The target is an ankyrin repeat domain-containing protein from Alphaproteobacteria, and the chain used here may be just one domain of it. Its site is built from helices and loops, with aromatic and aliphatic patches bordered by polar and charged side chains.

Target sequence: MLSLDDIRWSELQHAYGDASNIPNLLRRLASSPGPKRNHRDAPWFDLWSSLCHQGDVYSASYVAVPHIVKIAGEVKEPIDFSFFQMPAAIEIARLTGHGPDIPAAYADDYHRAIAQLVENVSLHRNEAWDQPMLLSAAAAQAVAKGHIDVAEALLNLDAHWIAKINSFEFD

Starting binder, a nanobody (VHH): EVQLVESGGGQVETGGSLRLSCQASGSTFGLRNMAWFRQRPGKEREFVATIRWNTGSTTYGSSVKGRFTISRDNAKSTVYLQMNSLKPEDTAVYYCYAKFYVLSSWGQGTQVTVSS

All structures and effects on binding described here are predicted by computation, and none has been measured in a laboratory. Residues are numbered sequentially along each chain, without an antibody numbering scheme.

At the start, F29 in the binder's CDR1 lies against target F45, W48, S49 and H53, while CDR2 meets the target loop carrying Q54 and D56. In CDR3, Y101 reaches from target W48 to L155, and V102 and L103 cover a patch around target F81 and P132. Binder Y97, S104 and nearby framework residues face target D158, H160 and W161.

The first mutant, L31I in CDR1, ranks level with the starting design. Leucine and isoleucine both merely graze target Q54, so moving the branch of the side chain changes little locally. Elsewhere, binder E1 picks up target H39 and binder V102 loses its packing against target Q85. The swap is not kept.

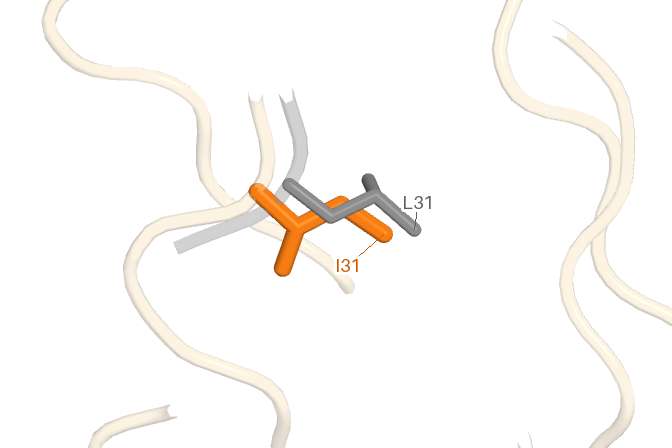
L31I, with no target residue near enough to draw; close-ups show the old side chain in gray, the new one in orange and target residues in blue. Dashes in these pictures mark polar contacts in a single prediction; the description keeps to bonds found in a majority of the models.

The CDR1 double mutant S27R with L31K scores below the starting design. Binder S27 originally rests against target F45, and the mutant cannot be placed reliably on the target. Two long, positively charged side chains may be hard to accommodate here, but neither swap can be blamed separately.

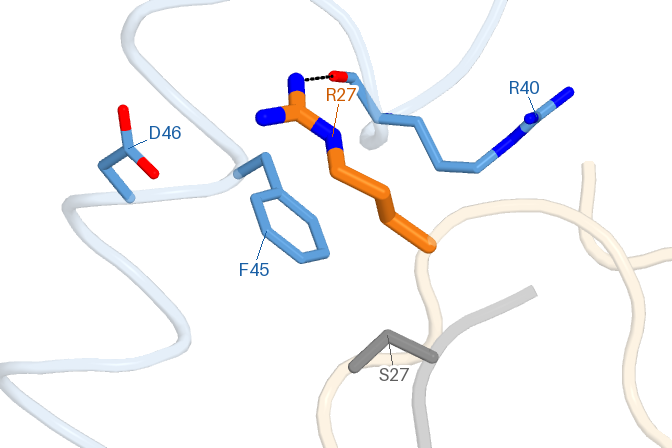
S27R beside target R40, F45 and D46.

T55G, in CDR2, is predicted to be harmless, with no gain. Neither threonine nor glycine keeps a lasting contact with the target, which probably explains why the side chain is dispensable. A hydrogen bond from binder K99 to the backbone of target L155 disappears at no evident cost. Threonine stays.

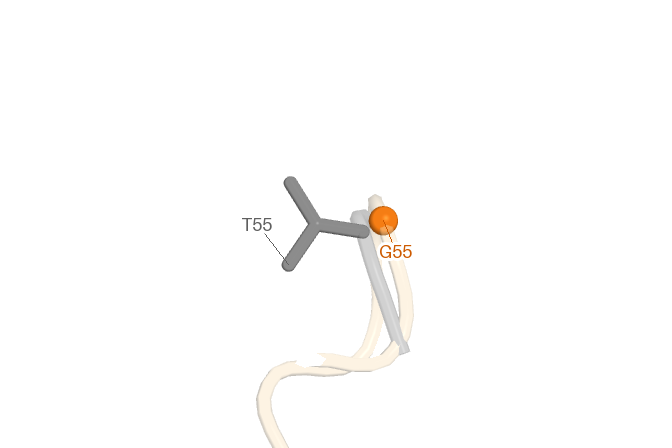
T55G, with the old binder laid onto the new pose and no target residue in drawing range.

Swapping F29I in CDR1 leaves the rank about unchanged. Isoleucine still covers target F45, W48 and S49, although it gives up target H53, and the backbone hydrogen bonds from binder positions 28 and 29 to target Q54 are lost. Hydrophobic cover of this helix seems to matter more than having a ring. The design retains F29.

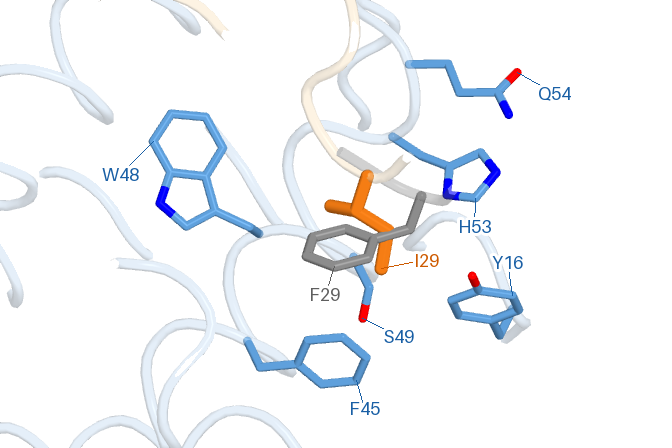
F29I among target Y16, F45, W48, S49, H53 and Q54.

For Y97W in CDR3, the predicted effect is strongly negative. The tyrosine forms hydrogen bonds with target D158 and W161, whereas the mutant has no dependable binding geometry. Tryptophan is bulkier and lacks the hydroxyl, which may upset this part of the interface in the context of the starting sequence.

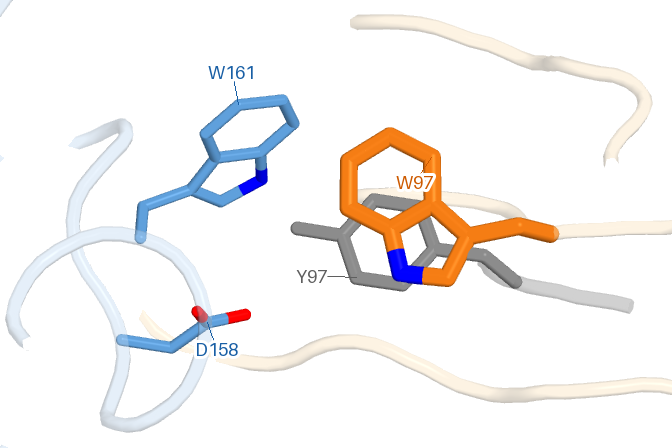
Y97W with target D158 and W161.

Another CDR3 mutant, L103H, ranks lower than the starting design. Histidine meets the same target residues as leucine, F81 and P132, but its neighbor V102 loses contact with target F81 and a backbone hydrogen bond to target Q85. The polar ring may unsettle the loop, and new contacts from binder K99 and F100 apparently do not compensate.

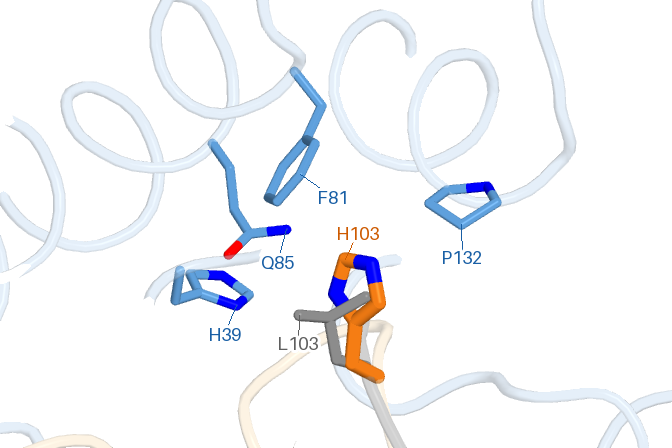
L103H near target H39, F81, Q85 and P132.

Combining L31F in CDR1 with Y101M in CDR3 is predicted to be harmful. Binder Y101 normally lies among target W48, C52, Q85, A89 and L155, and how the mutant would sit is uncertain. Losing such a well-surrounded ring is a plausible cause, though the larger residue at binder position 31 could also contribute.

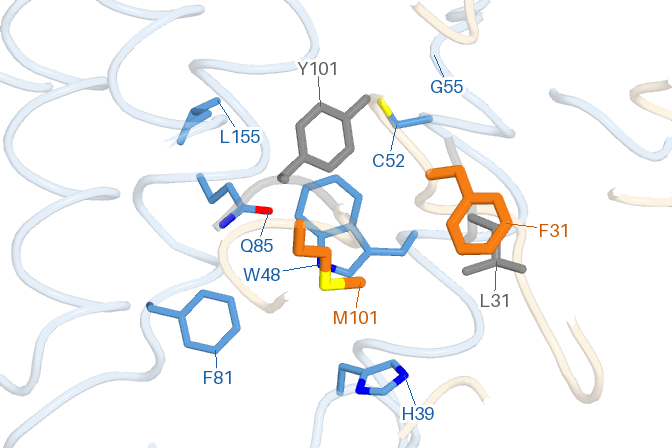
Y101M and L31F, with target residues including W48, C52, Q85 and L155.

G26S with R32T, both in CDR1, scores on a par with the starting design. The new serine forms a hydrogen bond with target R40, while threonine gives up the arginine's salt bridge to target E152. Binder F100 also gains contact with target H39. The gains and the loss may cancel, and neither swap is kept.

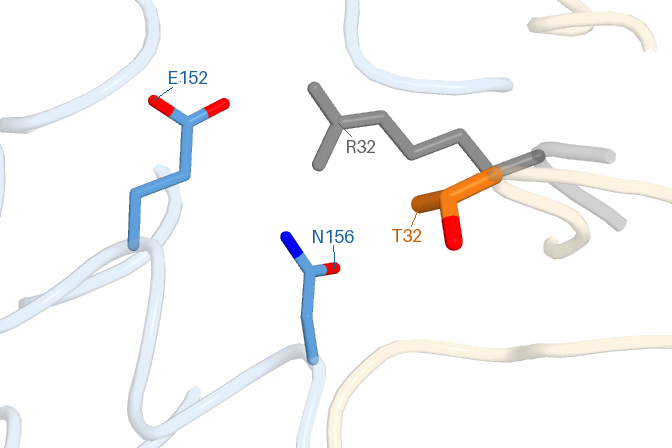
R32T with target E152 and N156.

G30L in CDR1 has a positive predicted effect. Glycine offers the target no persistent contact, whereas leucine settles against target W48. The likely benefit is extra nonpolar surface buried against an indole ring that binder F29 and Y101 already approach. This mutant becomes the best design so far, and L30 is carried forward.

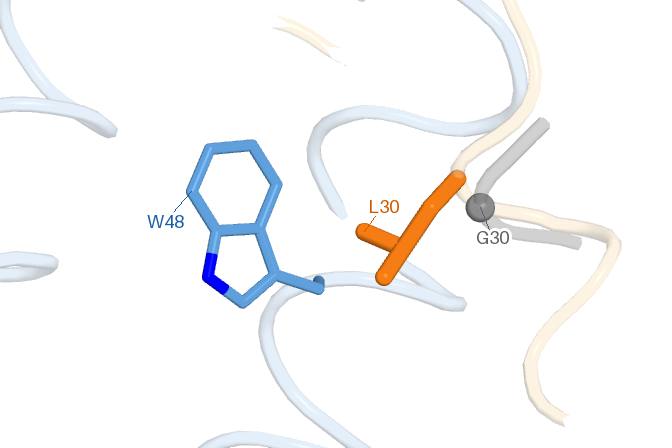
G30L next to target W48.

On that background, L31M in CDR1 is inferior by the score. Methionine, like leucine, only brushes target Q54, but binder T28 loses its backbone hydrogen bond to that residue. Binder F29 and F37 also let go of target H53 and H160, respectively. Since isoleucine is tolerated earlier, position 31 may influence the shape of the loop, with a branched aliphatic side chain suiting it better.

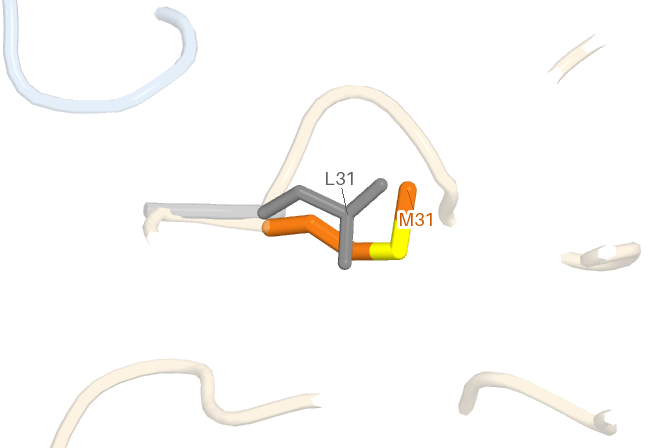
L31M, with no target residue close enough to show.

The predicted effect of W53M in CDR2 is neutral. Methionine stays against target Q54 but cannot supply the tryptophan's hydrogen bond. CDR1 contacts shift as well, with binder L30 gaining target F45 and S49 as binder F29 leaves target W48. The large ring appears dispensable, but the best design so far is unchanged.

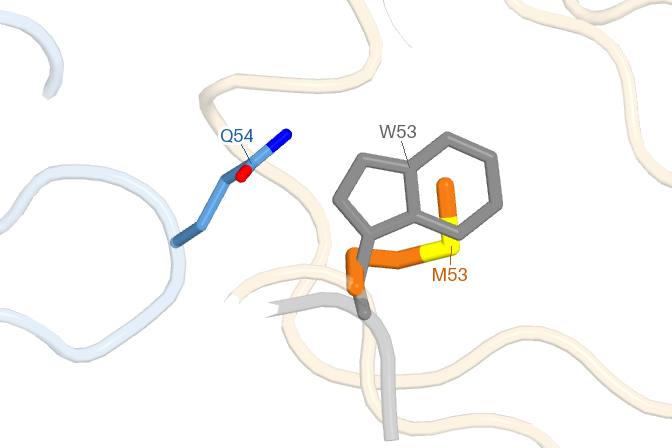
W53M beside target Q54.

Pairing W53M with F100M in CDR3 scores above the best design so far. M53 has only glancing contact with target Q54, and binder position 100 skims target Q85 before and after, so the local contacts do not explain the gain. Farther off, binder R52 reaches target H98, and binder N54 and N74 gain contacts with target Q54, suggesting a small resettling. Because W53M alone is neutral, adding F100M makes the difference, though it may need its partner. Both swaps are kept.

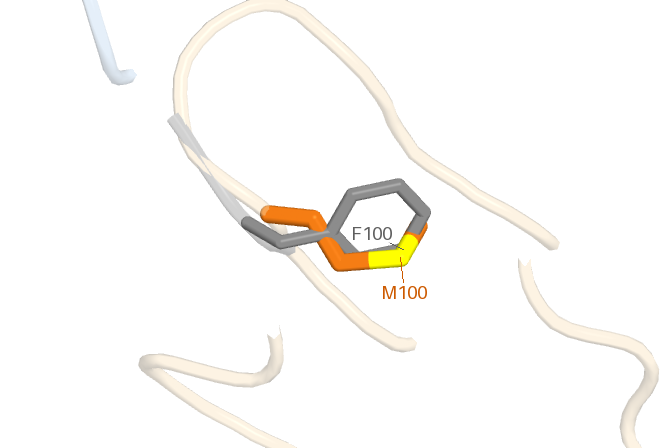
F100M, with no target residue within drawing distance.

V102W in CDR3 ranks lower than the best design so far. Valine fits among target F81, Q85, P132, L135 and L155. Tryptophan keeps the backbone hydrogen bond with target L155 and reaches target H39, but loses the packing against both leucines and the hydrogen bond to target Q85. The indole is probably too large for the hollow that valine fills.

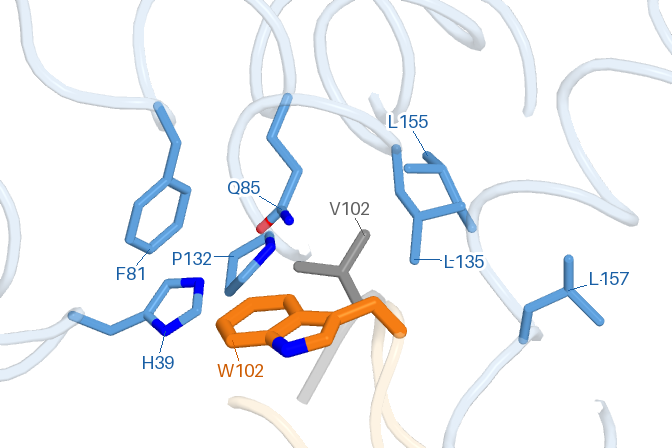
V102W among target residues including H39, F81, Q85, P132, L135 and L155.

S27A in CDR1 is predicted to be harmless but no help. Either small side chain only grazes target F45, so the serine hydroxyl seems to add little. Binder R52 trades its contact with target H98 for a salt bridge to target E152. Serine is retained.

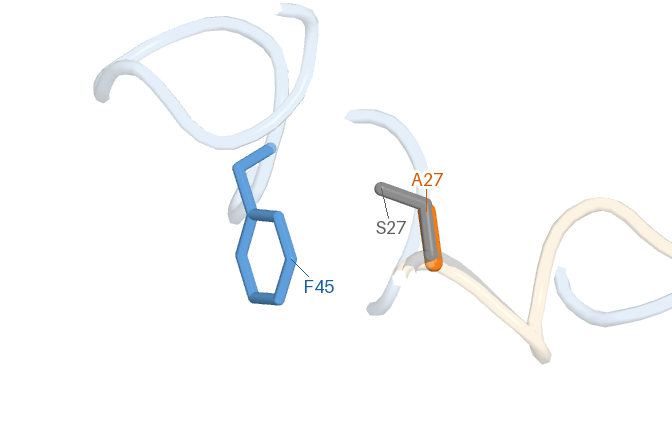
S27A near target F45.

Together, Y97W and L103E in CDR3 rank about equal to the best design so far. W97 leans on target W161 without the tyrosine's hydrogen bonds, and E103 leaves target F81 and P132 for faint contact with target L157 and D158. Recall that Y97W alone is very harmful in the starting design. Either L103E or the swaps accumulated since could account for the tolerance, a reminder that a swap's effect depends on its background. The pair is not carried forward.

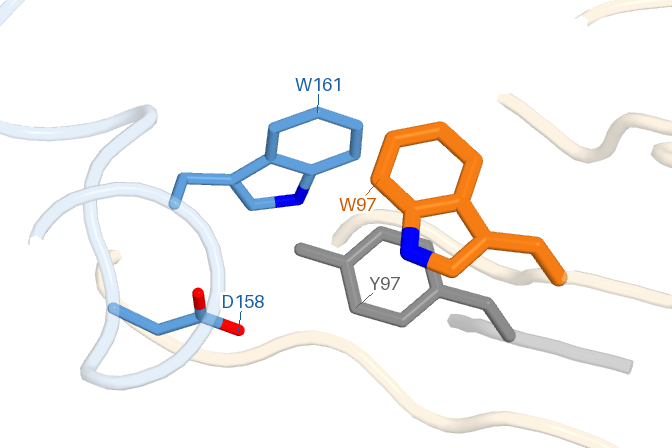
Y97W alongside target D158 and W161.

With S104T in CDR3, the score hardly moves. Threonine preserves both the hydrogen bond and the close contact with target D158, as one would expect when the hydroxyl remains. Its extra methyl group brings no evident benefit, and the design keeps serine.

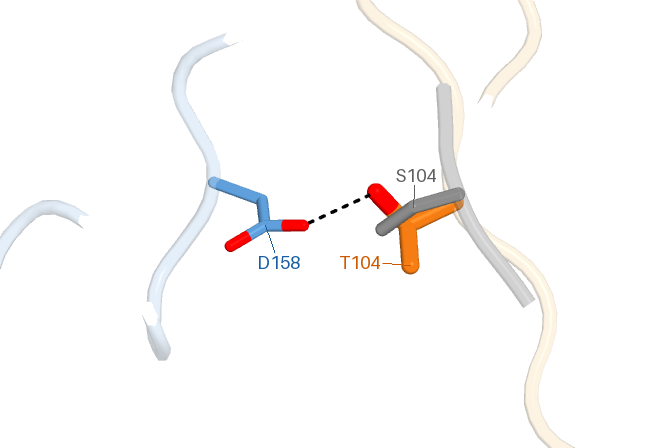
S104T next to target D158.

L103Y in CDR3 is predicted to be helpful and is kept. Tyrosine holds on to target P132 and exchanges target F81 for H39. Binder L30 also reaches target H39, binder R32 forms a hydrogen bond with target N156, and framework E44 makes a salt bridge to target K164. Against this, binder Y97 loses target D158 and binder K99 loses its bond to target L155. Histidine is harmful here in the starting design, so a ring alone seems insufficient, and tyrosine's longer reach or the accompanying shifts may supply the gain.

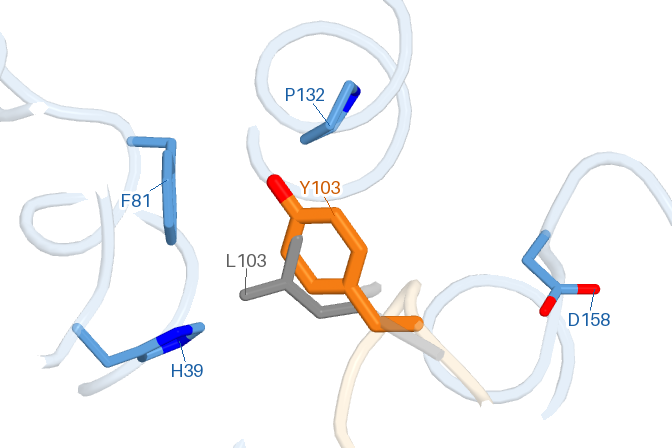
L103Y with target H39, F81, P132 and D158.

The best design overall carries G30L, W53M, F100M and L103Y. It ranks far higher than the starting design, and its interface is predicted with confidence.

Final sequence: EVQLVESGGGQVETGGSLRLSCQASGSTFLLRNMAWFRQRPGKEREFVATIRMNTGSTTYGSSVKGRFTISRDNAKSTVYLQMNSLKPEDTAVYYCYAKMYVYSSWGQGTQVTVSS

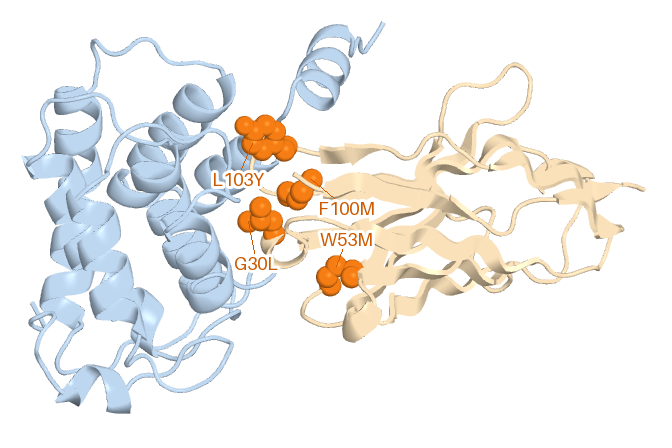
The whole final complex, with the target in pale blue, the binder in pale orange and side chains that differ from the start as orange spheres.

For this target, the predictions favor hydrophobic cover of two neighboring patches. The first, around target F45 and W48, takes phenylalanine or isoleucine at binder position 29 and benefits from leucine at 30. Binder Y101 links it to the second, around target P132, L135 and L155. That patch suits a compact valine at binder position 102, with tyrosine at 103 spanning target P132 and H39. Methionines at binder positions 53 and 100 are favored as a pair, despite little direct contact.

Around these patches, the favored design offers polar partners. The backbone of binder T28 and F29 bonds to target Q54, binder N54 to target D56 and H98, binder R32 to target E152 and N156, and binder Y97 to target W161. A small hydroxyl side chain at binder position 104 serves target D158. Several of these bonds can be lost or traded with little predicted cost.

The predictions argue against tryptophan at binder position 102, histidine at 103 and methionine at 31, and against the pairs S27R with L31K and L31F with Y101M. Tryptophan at 97 is a risk that depends on the rest of the sequence, so tyrosine is the safer choice. Overall, they favor adding nonpolar or aromatic surface near target W48 and H39 while preserving the close fit of binder Y101 and V102.